# Redesigning a minibinder against ureidoglycolate hydrolase

The target was ureidoglycolate hydrolase from *Mediterraneibacter butyricigenes*.

Target sequence: MEVFRKEFICQKFEAHNHTEETLFAMTGGILIPFAKPGKFTEDEIHIFYIPKGAGISCRPGVWHWAPYTLEESVMCMVIFKKNTSREDIYFTELAEPAGFEL

Starting minibinder: MDYTEEQKELLAKGFGISKKFLEKMIEKIEEAEKNAKNPEEILPVLIKPVEKDGTTYVTAFIYTAKGEKISLKFEEKKN

Co-folded model of the target and the binder:
Amino acid sequence: MEVFRKEFICQKFEAHNHTEETLFAMTGGILIPFAKPGKFTEDEIHIFYIPKGAGISCRPGVWHWAPYTLEESVMCMVIFKKNTSREDIYFTELAEPAGFEL
Amino acid sequence: MDYTEEQKELLAKGFGISKKFLEKMIEKIEEAEKNAKNPEEILPVLIKPVEKDGTTYVTAFIYTAKGEKISLKFEEKKN
């Protein structure tokens, strides 16, 4: 998966209640917003930086979104556990877009 | 962990460790998650390998929404 540089603004989040997902930063660092499982609360968004050569595993139910990058582009490997159902995708969003910084 | 054998091979290659070592590491991470003070509030697990002199050192960080951080350290010597 190629991740292109974009504005550091998040609004939409997804979660999988029965699925783990691992992202691996192949060619450069990435940033991913996370929030705890359950009812989404806007004040509890955590931004994680994953350096080149590292991976991050998103546990079932954890809110997250597509990665951001500080580079023009970064290659990421995305690995889902087997037998993930398309019906196991839940969305939520902030009332207003939120900017973030490192 | 329900990853396929092929997926485990890809993860192991990405982290610079053997598949057998990856499986043991995942088992230890999952044990640590069960012992967290707030296991229902676990966020992601960050896995950071560093290769030096034929040995891969891996640190796994388990984070919770309440600020708990659990560090596990592993190493695999490749001779």

All structures and outcomes described here are model predictions, and none was checked by experiment.

## Trial 1: K to A at position 13, V to I at position 45

Binder K13, in the first helix, had no lasting contact with the target, while V45, in the first strand, paired its backbone with target S57. With alanine and isoleucine in their places, the design outperformed the starting one in silico, and both replacements were kept.

A13 still made no steady contact. I45 preserved the pairing and reached target R59, and an unfavorable approach between binder E30 and target E20 disappeared. Isoleucine's extra carbon may have helped, though this trial could not separate the two replacements.

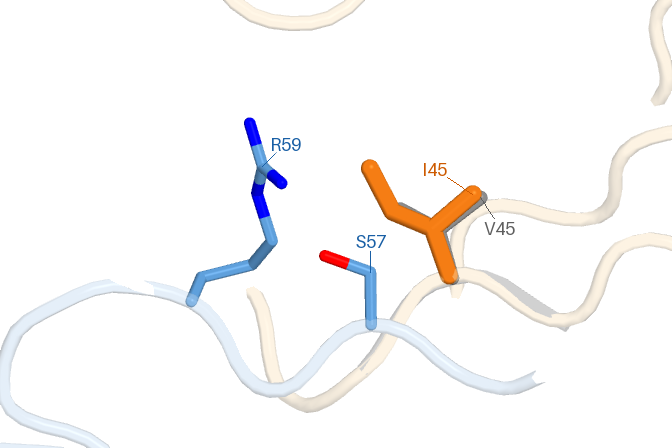
V to I at position 45 near target S57 and R59, with the old side chain gray, the new one orange and target residues blue. Throughout, dashed lines are the polar contacts of just the one model drawn; the text goes by what most predictions agree on, which may be fewer bonds.

## Trial 2: G to A at position 14

Glycine 14, in the binder's first helix, only grazed target F24. Alanine there was predicted to stabilize the complex and was carried forward. Its methyl group rested against the F24 ring, probably filling a small hydrophobic gap. Alanine also suits a helix better than glycine does.

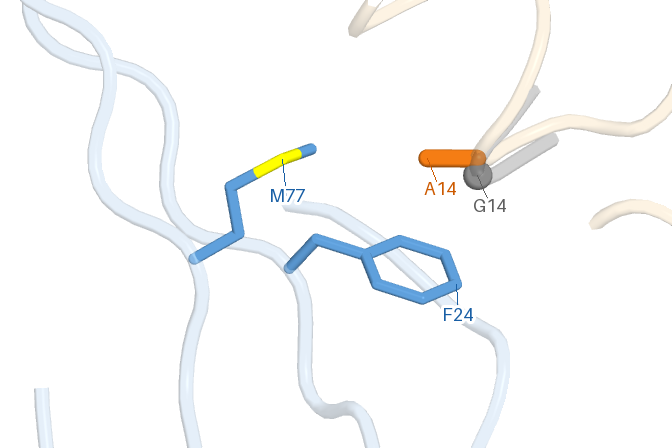
G to A at position 14, with target F24 and M77.

## Trial 3: P to A at position 44

In the binder's first strand, P44 lay against target F34, F48 and I56. The alanine version was more likely to bind, by the model, and became the best design so far.

A44 kept F34 and I56 but let go of F48, while the backbone of binder M1 and D2 gained hydrogen bonds to target E20. Removing proline's ring may have let the strand settle more comfortably.

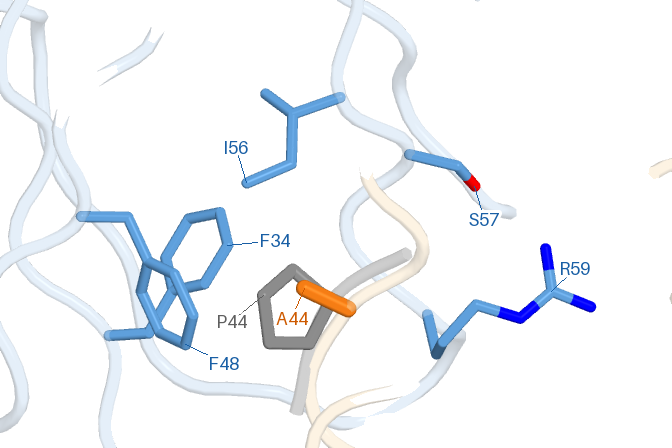
P to A at position 44, with target F34, F48, I56, S57 and R59.

## Trial 4: F to Y at position 15

Binder F15, in the first helix, leaned on target F24 and G55. Tyrosine performed about equally in silico and was not adopted. It touched the same residues, so the ring seemed to do the work and the hydroxyl to add little.

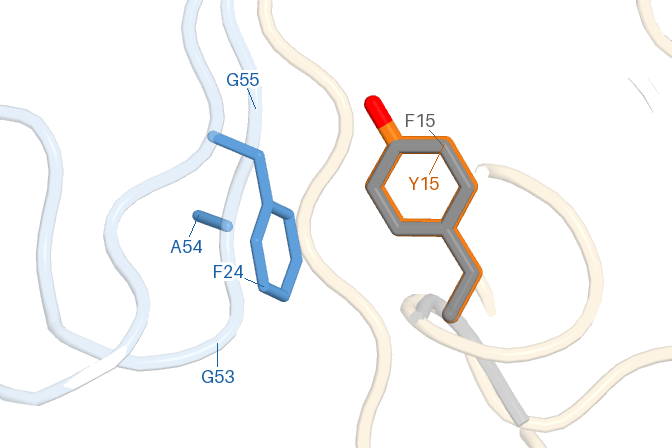
F to Y at position 15, with target F24, G53, A54 and G55.

## Trial 5: P to F at position 49

P49, in the binder's first strand, sat against target G53. Phenylalanine was predicted to destabilize the complex severely and was dropped. The new ring only brushed target F24 and G53, while binder A14 lost F24 and F15 lost G55. Its bulk probably disturbed the seating of the neighboring helix.

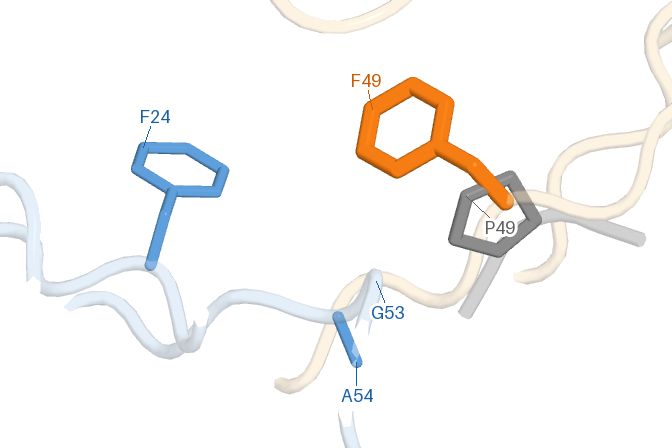
P to F at position 49, with target F24, G53 and A54.

## Trial 6: Y to L at position 3, A to G at position 65

Both binder residues were in loops: Y3 hydrogen-bonded to target T22 and lay against I79, and A65 touched target K36. The design with leucine and glycine was far less likely to bind, by the model, than the best design so far.

L3, lacking a hydroxyl, lost T22 and scarcely reached I79, and the N-terminal hydrogen bonds to target E20 vanished. G65 traded K36 for a backbone hydrogen bond to target H46. A loosened N-terminus was a plausible cause, but the glycine could also have been responsible.

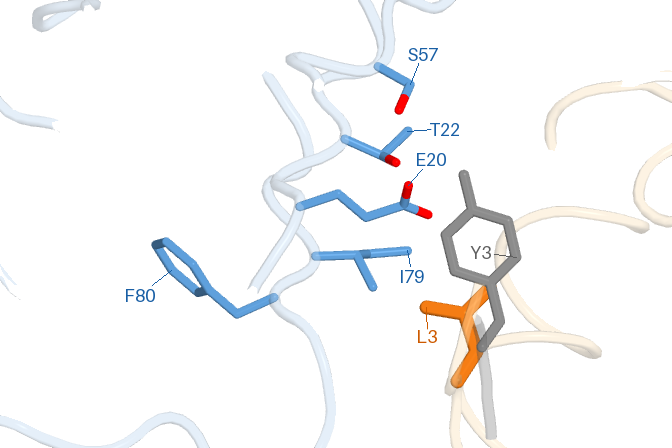
Y to L at position 3, with target E20, T22, S57, I79 and F80.

## Trial 7: D to E at position 2, I to A at position 45

Binder D2 formed a salt bridge with target K81 and a backbone hydrogen bond to E20, while I45 paired with target S57 and covered R59. Together, glutamate and alanine underperformed badly in silico and were discarded.

E2 exchanged its contacts for a backbone hydrogen bond to target K82. A45 still paired with S57 but could not reach R59, and binder E30 again approached target E20. Either replacement could have accounted for the loss.

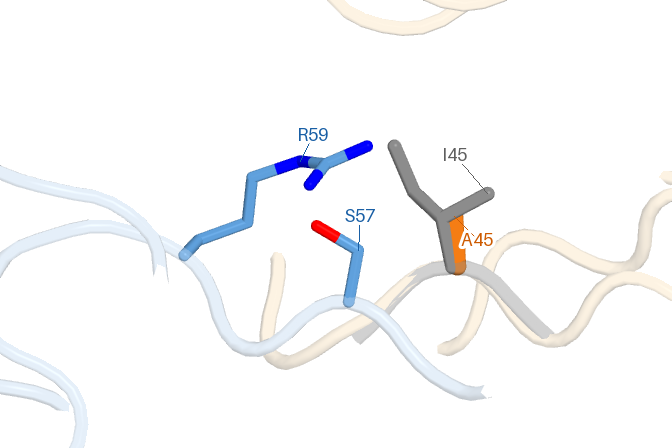
I to A at position 45, with target S57 and R59.

## Trial 8: M to R at position 1, I to V at position 45

The binder's N-terminal M1 touched target E20 and hydrogen-bonded to it through the backbone, and I45 contacted target S57 and R59. Arginine and valine left the predicted stability essentially unchanged, so neither was kept. R1 made a salt bridge with E20, while V45 held S57 but lost R59. A gain and a loss may have cancelled.

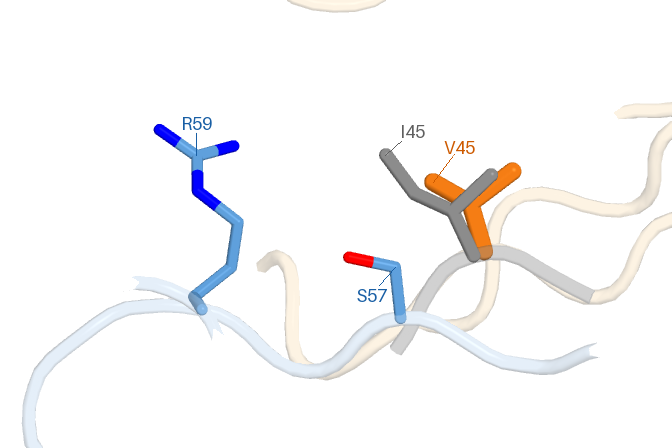
I to V at position 45, with target S57 and R59.

## Trial 9: F to H at position 15

Histidine next replaced the binder ring that lay on target F24 and G55. By the model, this design was about as likely to bind as the best design so far, which stood. H15 stayed against F24 and hydrogen-bonded to the G55 backbone, although binder Q7 lost its bond to target F80. A smaller, more polar ring apparently sufficed.

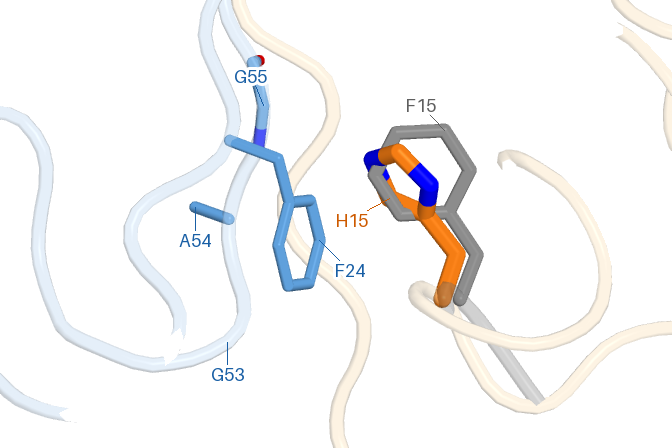
F to H at position 15, with target F24, G53, A54 and G55.

## Trial 10: F to E at position 15

The same phenylalanine, in contact with target F24 and G55, was changed to glutamate. A large destabilization was predicted, and the replacement was rejected. E15 lost G55 and hardly met F24. Since phenylalanine, tyrosine and histidine had all served, this patch probably favored a flat ring over a flexible, charged chain.

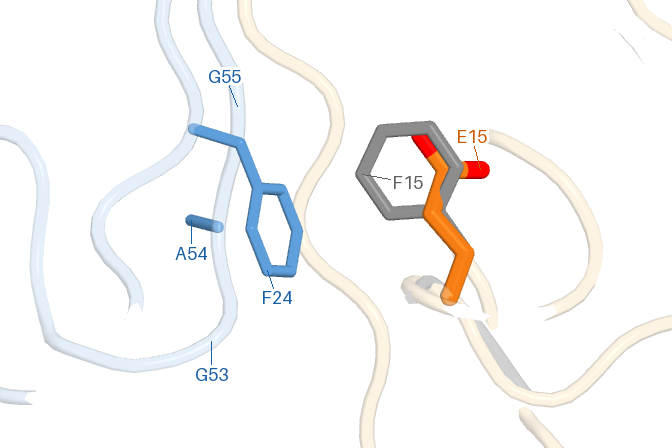
F to E at position 15, with target F24, G53, A54 and G55.

## Trial 11: Q to M at position 7

Binder Q7, in the first helix, rested on target I79 and hydrogen-bonded to the F80 backbone. The methionine variant underperformed by a wide margin in silico. M7 kept I79 but had no amide to offer F80, and binder Y3 packed less closely with target T22. The missing amide may have mattered, though trial 9 had lost the same bond without evident cost.

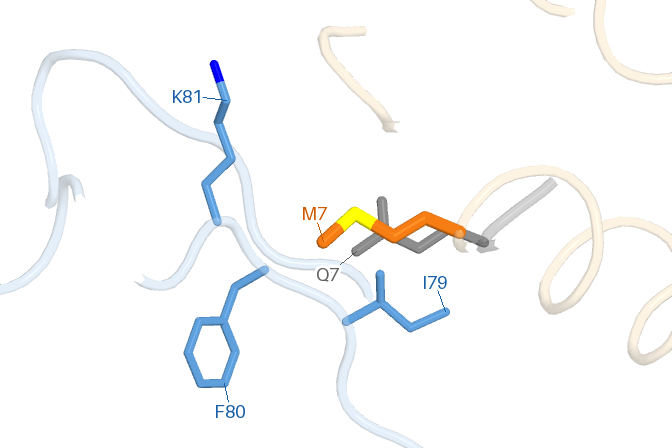
Q to M at position 7, with target I79, F80 and K81.

## Trial 12: A to I at position 44, A to G at position 65

Binder A44 touched target F34 and I56, and A65 touched target K36. Isoleucine and glycine made binding much less likely, by the model, and both alanines stayed.

I44 added target F48, but its neighbor L43 lost that residue, which suggested crowding. G65 again swapped K36 for a backbone bond to target H46. Because this glycine had also featured in trial 6, the loss could not be pinned on isoleucine.

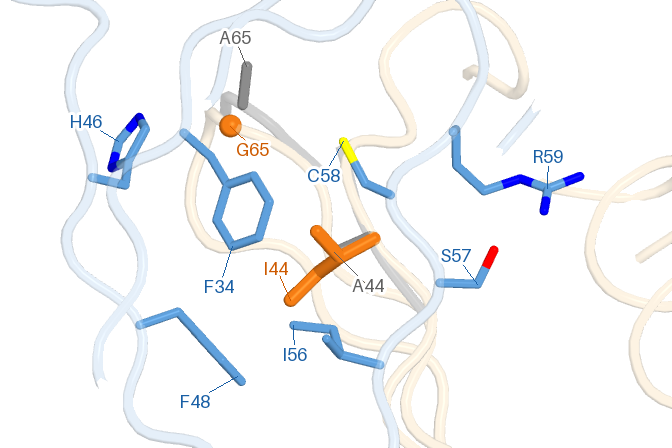
A to I at position 44 and A to G at position 65, with target F34, H46, F48, I56, S57, C58 and R59.

## Trial 13: L to W at position 43

L43, in the binder's first strand, nestled among target K36, H46, F48 and V62 and paired its backbone with R59. Tryptophan was predicted to destabilize the complex greatly and was not kept. It retained all those partners and added target F34 and A35, so lost contacts were no explanation. The indole may simply have been too large to fit without strain.

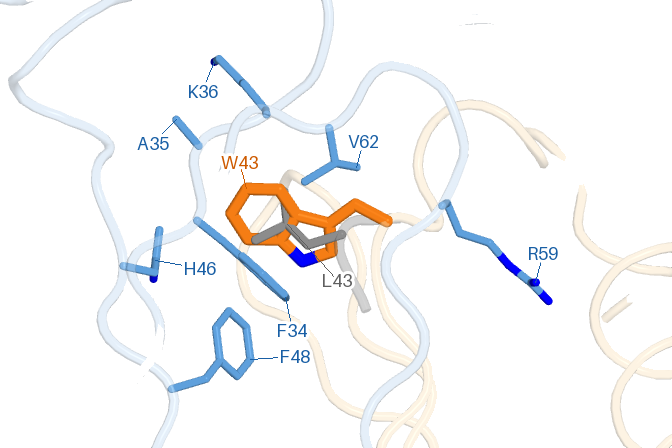
L to W at position 43, with target F34, A35, K36, H46, F48, R59 and V62.

## Trial 14: E to L at position 33

E33, in the binder's second helix, formed a salt bridge with target R59. Leucine made no appreciable difference in silico, and glutamate stayed. L33 only skimmed R59, so the bridge seemed dispensable, as charge pairs competing with water often are.

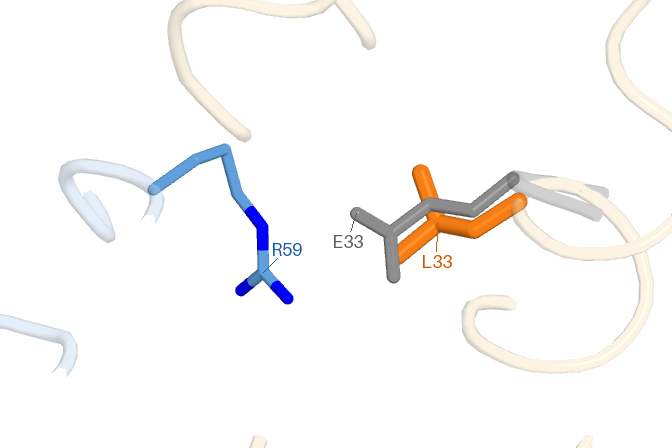
E to L at position 33, with target R59.

## Trial 15: Q to N at position 7

Binder Q7, touching target I79 and bonded to the F80 backbone, was shortened to asparagine. The resulting design was less likely to bind, by the model, and was set aside.

N7 kept both interactions, but binder M1 and D2 lost their hydrogen bonds to target E20, and D2 lost its salt bridge with K81. The shorter side chain may have reached F80 only by shifting the N-terminus.

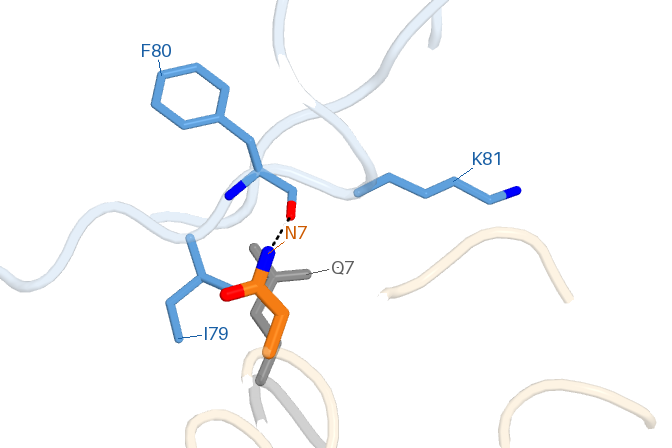
Q to N at position 7, with target I79, F80 and K81.

## Trial 16: E to R at position 41

E41, in a binder loop, had no persistent target partner. With arginine there, predicted stability held level, and the best design so far remained. R41 came near the like charge of target K36, but the position was probably too peripheral for that to matter.

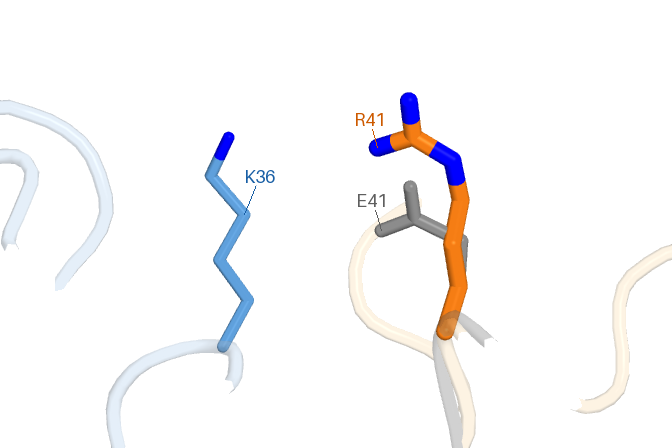
E to R at position 41, with target K36.

## Trial 17: E to W at position 33, K to D at position 48

Binder E33 paired with the charge of target R59, and binder K48, in the first strand, lay along target P51. The tryptophan and aspartate combination underperformed in silico and was dropped.

W33 settled against R59, which binder I45 no longer touched, and D48 contacted target A54 instead of P51. As the salt bridge had seemed dispensable, tryptophan's bulk or the change at position 48 was a likelier cause, though neither was isolated.

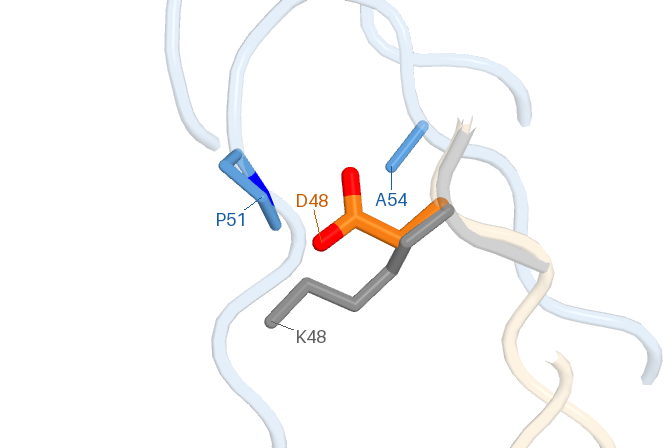
K to D at position 48, with target P51 and A54.

## Trial 18: I to L at position 45

Binder I45, paired with target S57 and touching R59, was exchanged for its isomer leucine. The design was far less likely to bind, by the model, and isoleucine stayed.

L45 kept both partners and also pressed against S57, yet the distant N-terminal bonds to target E20 were lost. Local contacts did not explain the drop. Leucine lacks the beta-branching that favors strands, which may have unsettled the binding pose.

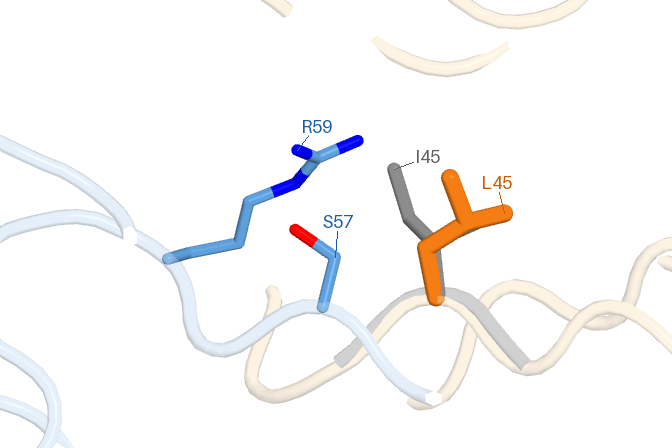
I to L at position 45, with target S57 and R59.

## Trial 19: I to V at position 45

Valine was now tried alone in place of binder I45, with its contacts to target S57 and R59. It was predicted to destabilize the complex, though less than leucine had, and was not kept.

V45 retained both contacts, while binder M1 lost its hydrogen bond to target E20. Valine is beta-branched but smaller, so it perhaps covered R59 less fully. The result supported a role for isoleucine in trial 1 and hinted that R1 had compensated in trial 8.

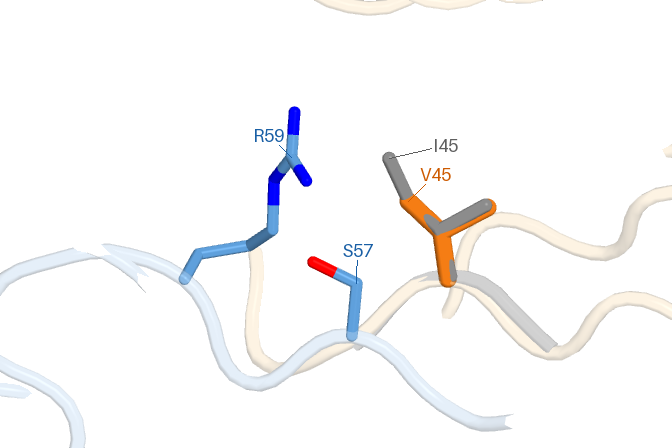
I to V at position 45, with target S57 and R59.

## The resulting design

The best design overall came from trial 3. It carried K to A at position 13, G to A at position 14, P to A at position 44 and V to I at position 45. It far outperformed the starting design in silico, and its interface was predicted with confidence.

Final sequence: MDYTEEQKELLAAAFGISKKFLEKMIEKIEEAEKNAKNPEEILAILIKPVEKDGTTYVTAFIYTAKGEKISLKFEEKKN

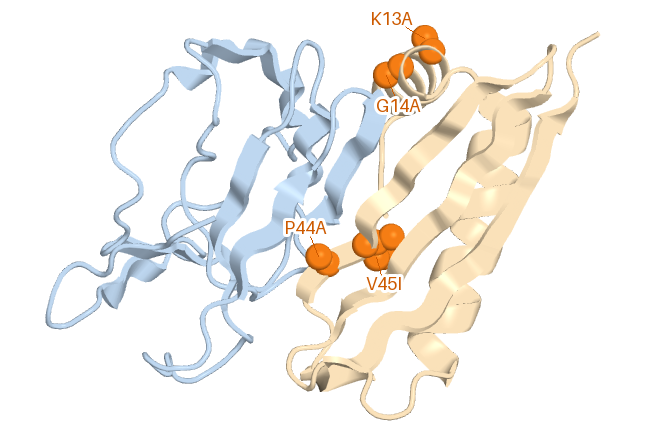
The whole final complex, with the target pale blue, the binder pale orange and side chains that differ from the start as orange spheres.

## What this target wants from a binder

The predictions favored a binder strand whose backbone at positions 43, 45 and 47 paired with target R59, S57 and G55. Along it, they preferred leucine to tryptophan at 43, alanine to proline at 44, and compact proline to phenylalanine at 49. Position 45 did best with isoleucine, which combined beta-branching with reach toward target R59.

In the first helix, the model favored alanine at 14 and an aromatic ring at 15, both against target F24. Glutamine at 7 seemed to offer the right length and an amide for the target's F80 backbone. Binder D2, Y3 and A65 appeared worth keeping, although they were only changed alongside other residues. The charges at binder positions 33 and 41 mattered little.

The predictions argued against bulky rings at 43 and 49, glutamate at 15 and leucine at 45. Close fit appeared to count for more than added contact, and the replacements that were kept all introduced modest, nonpolar side chains.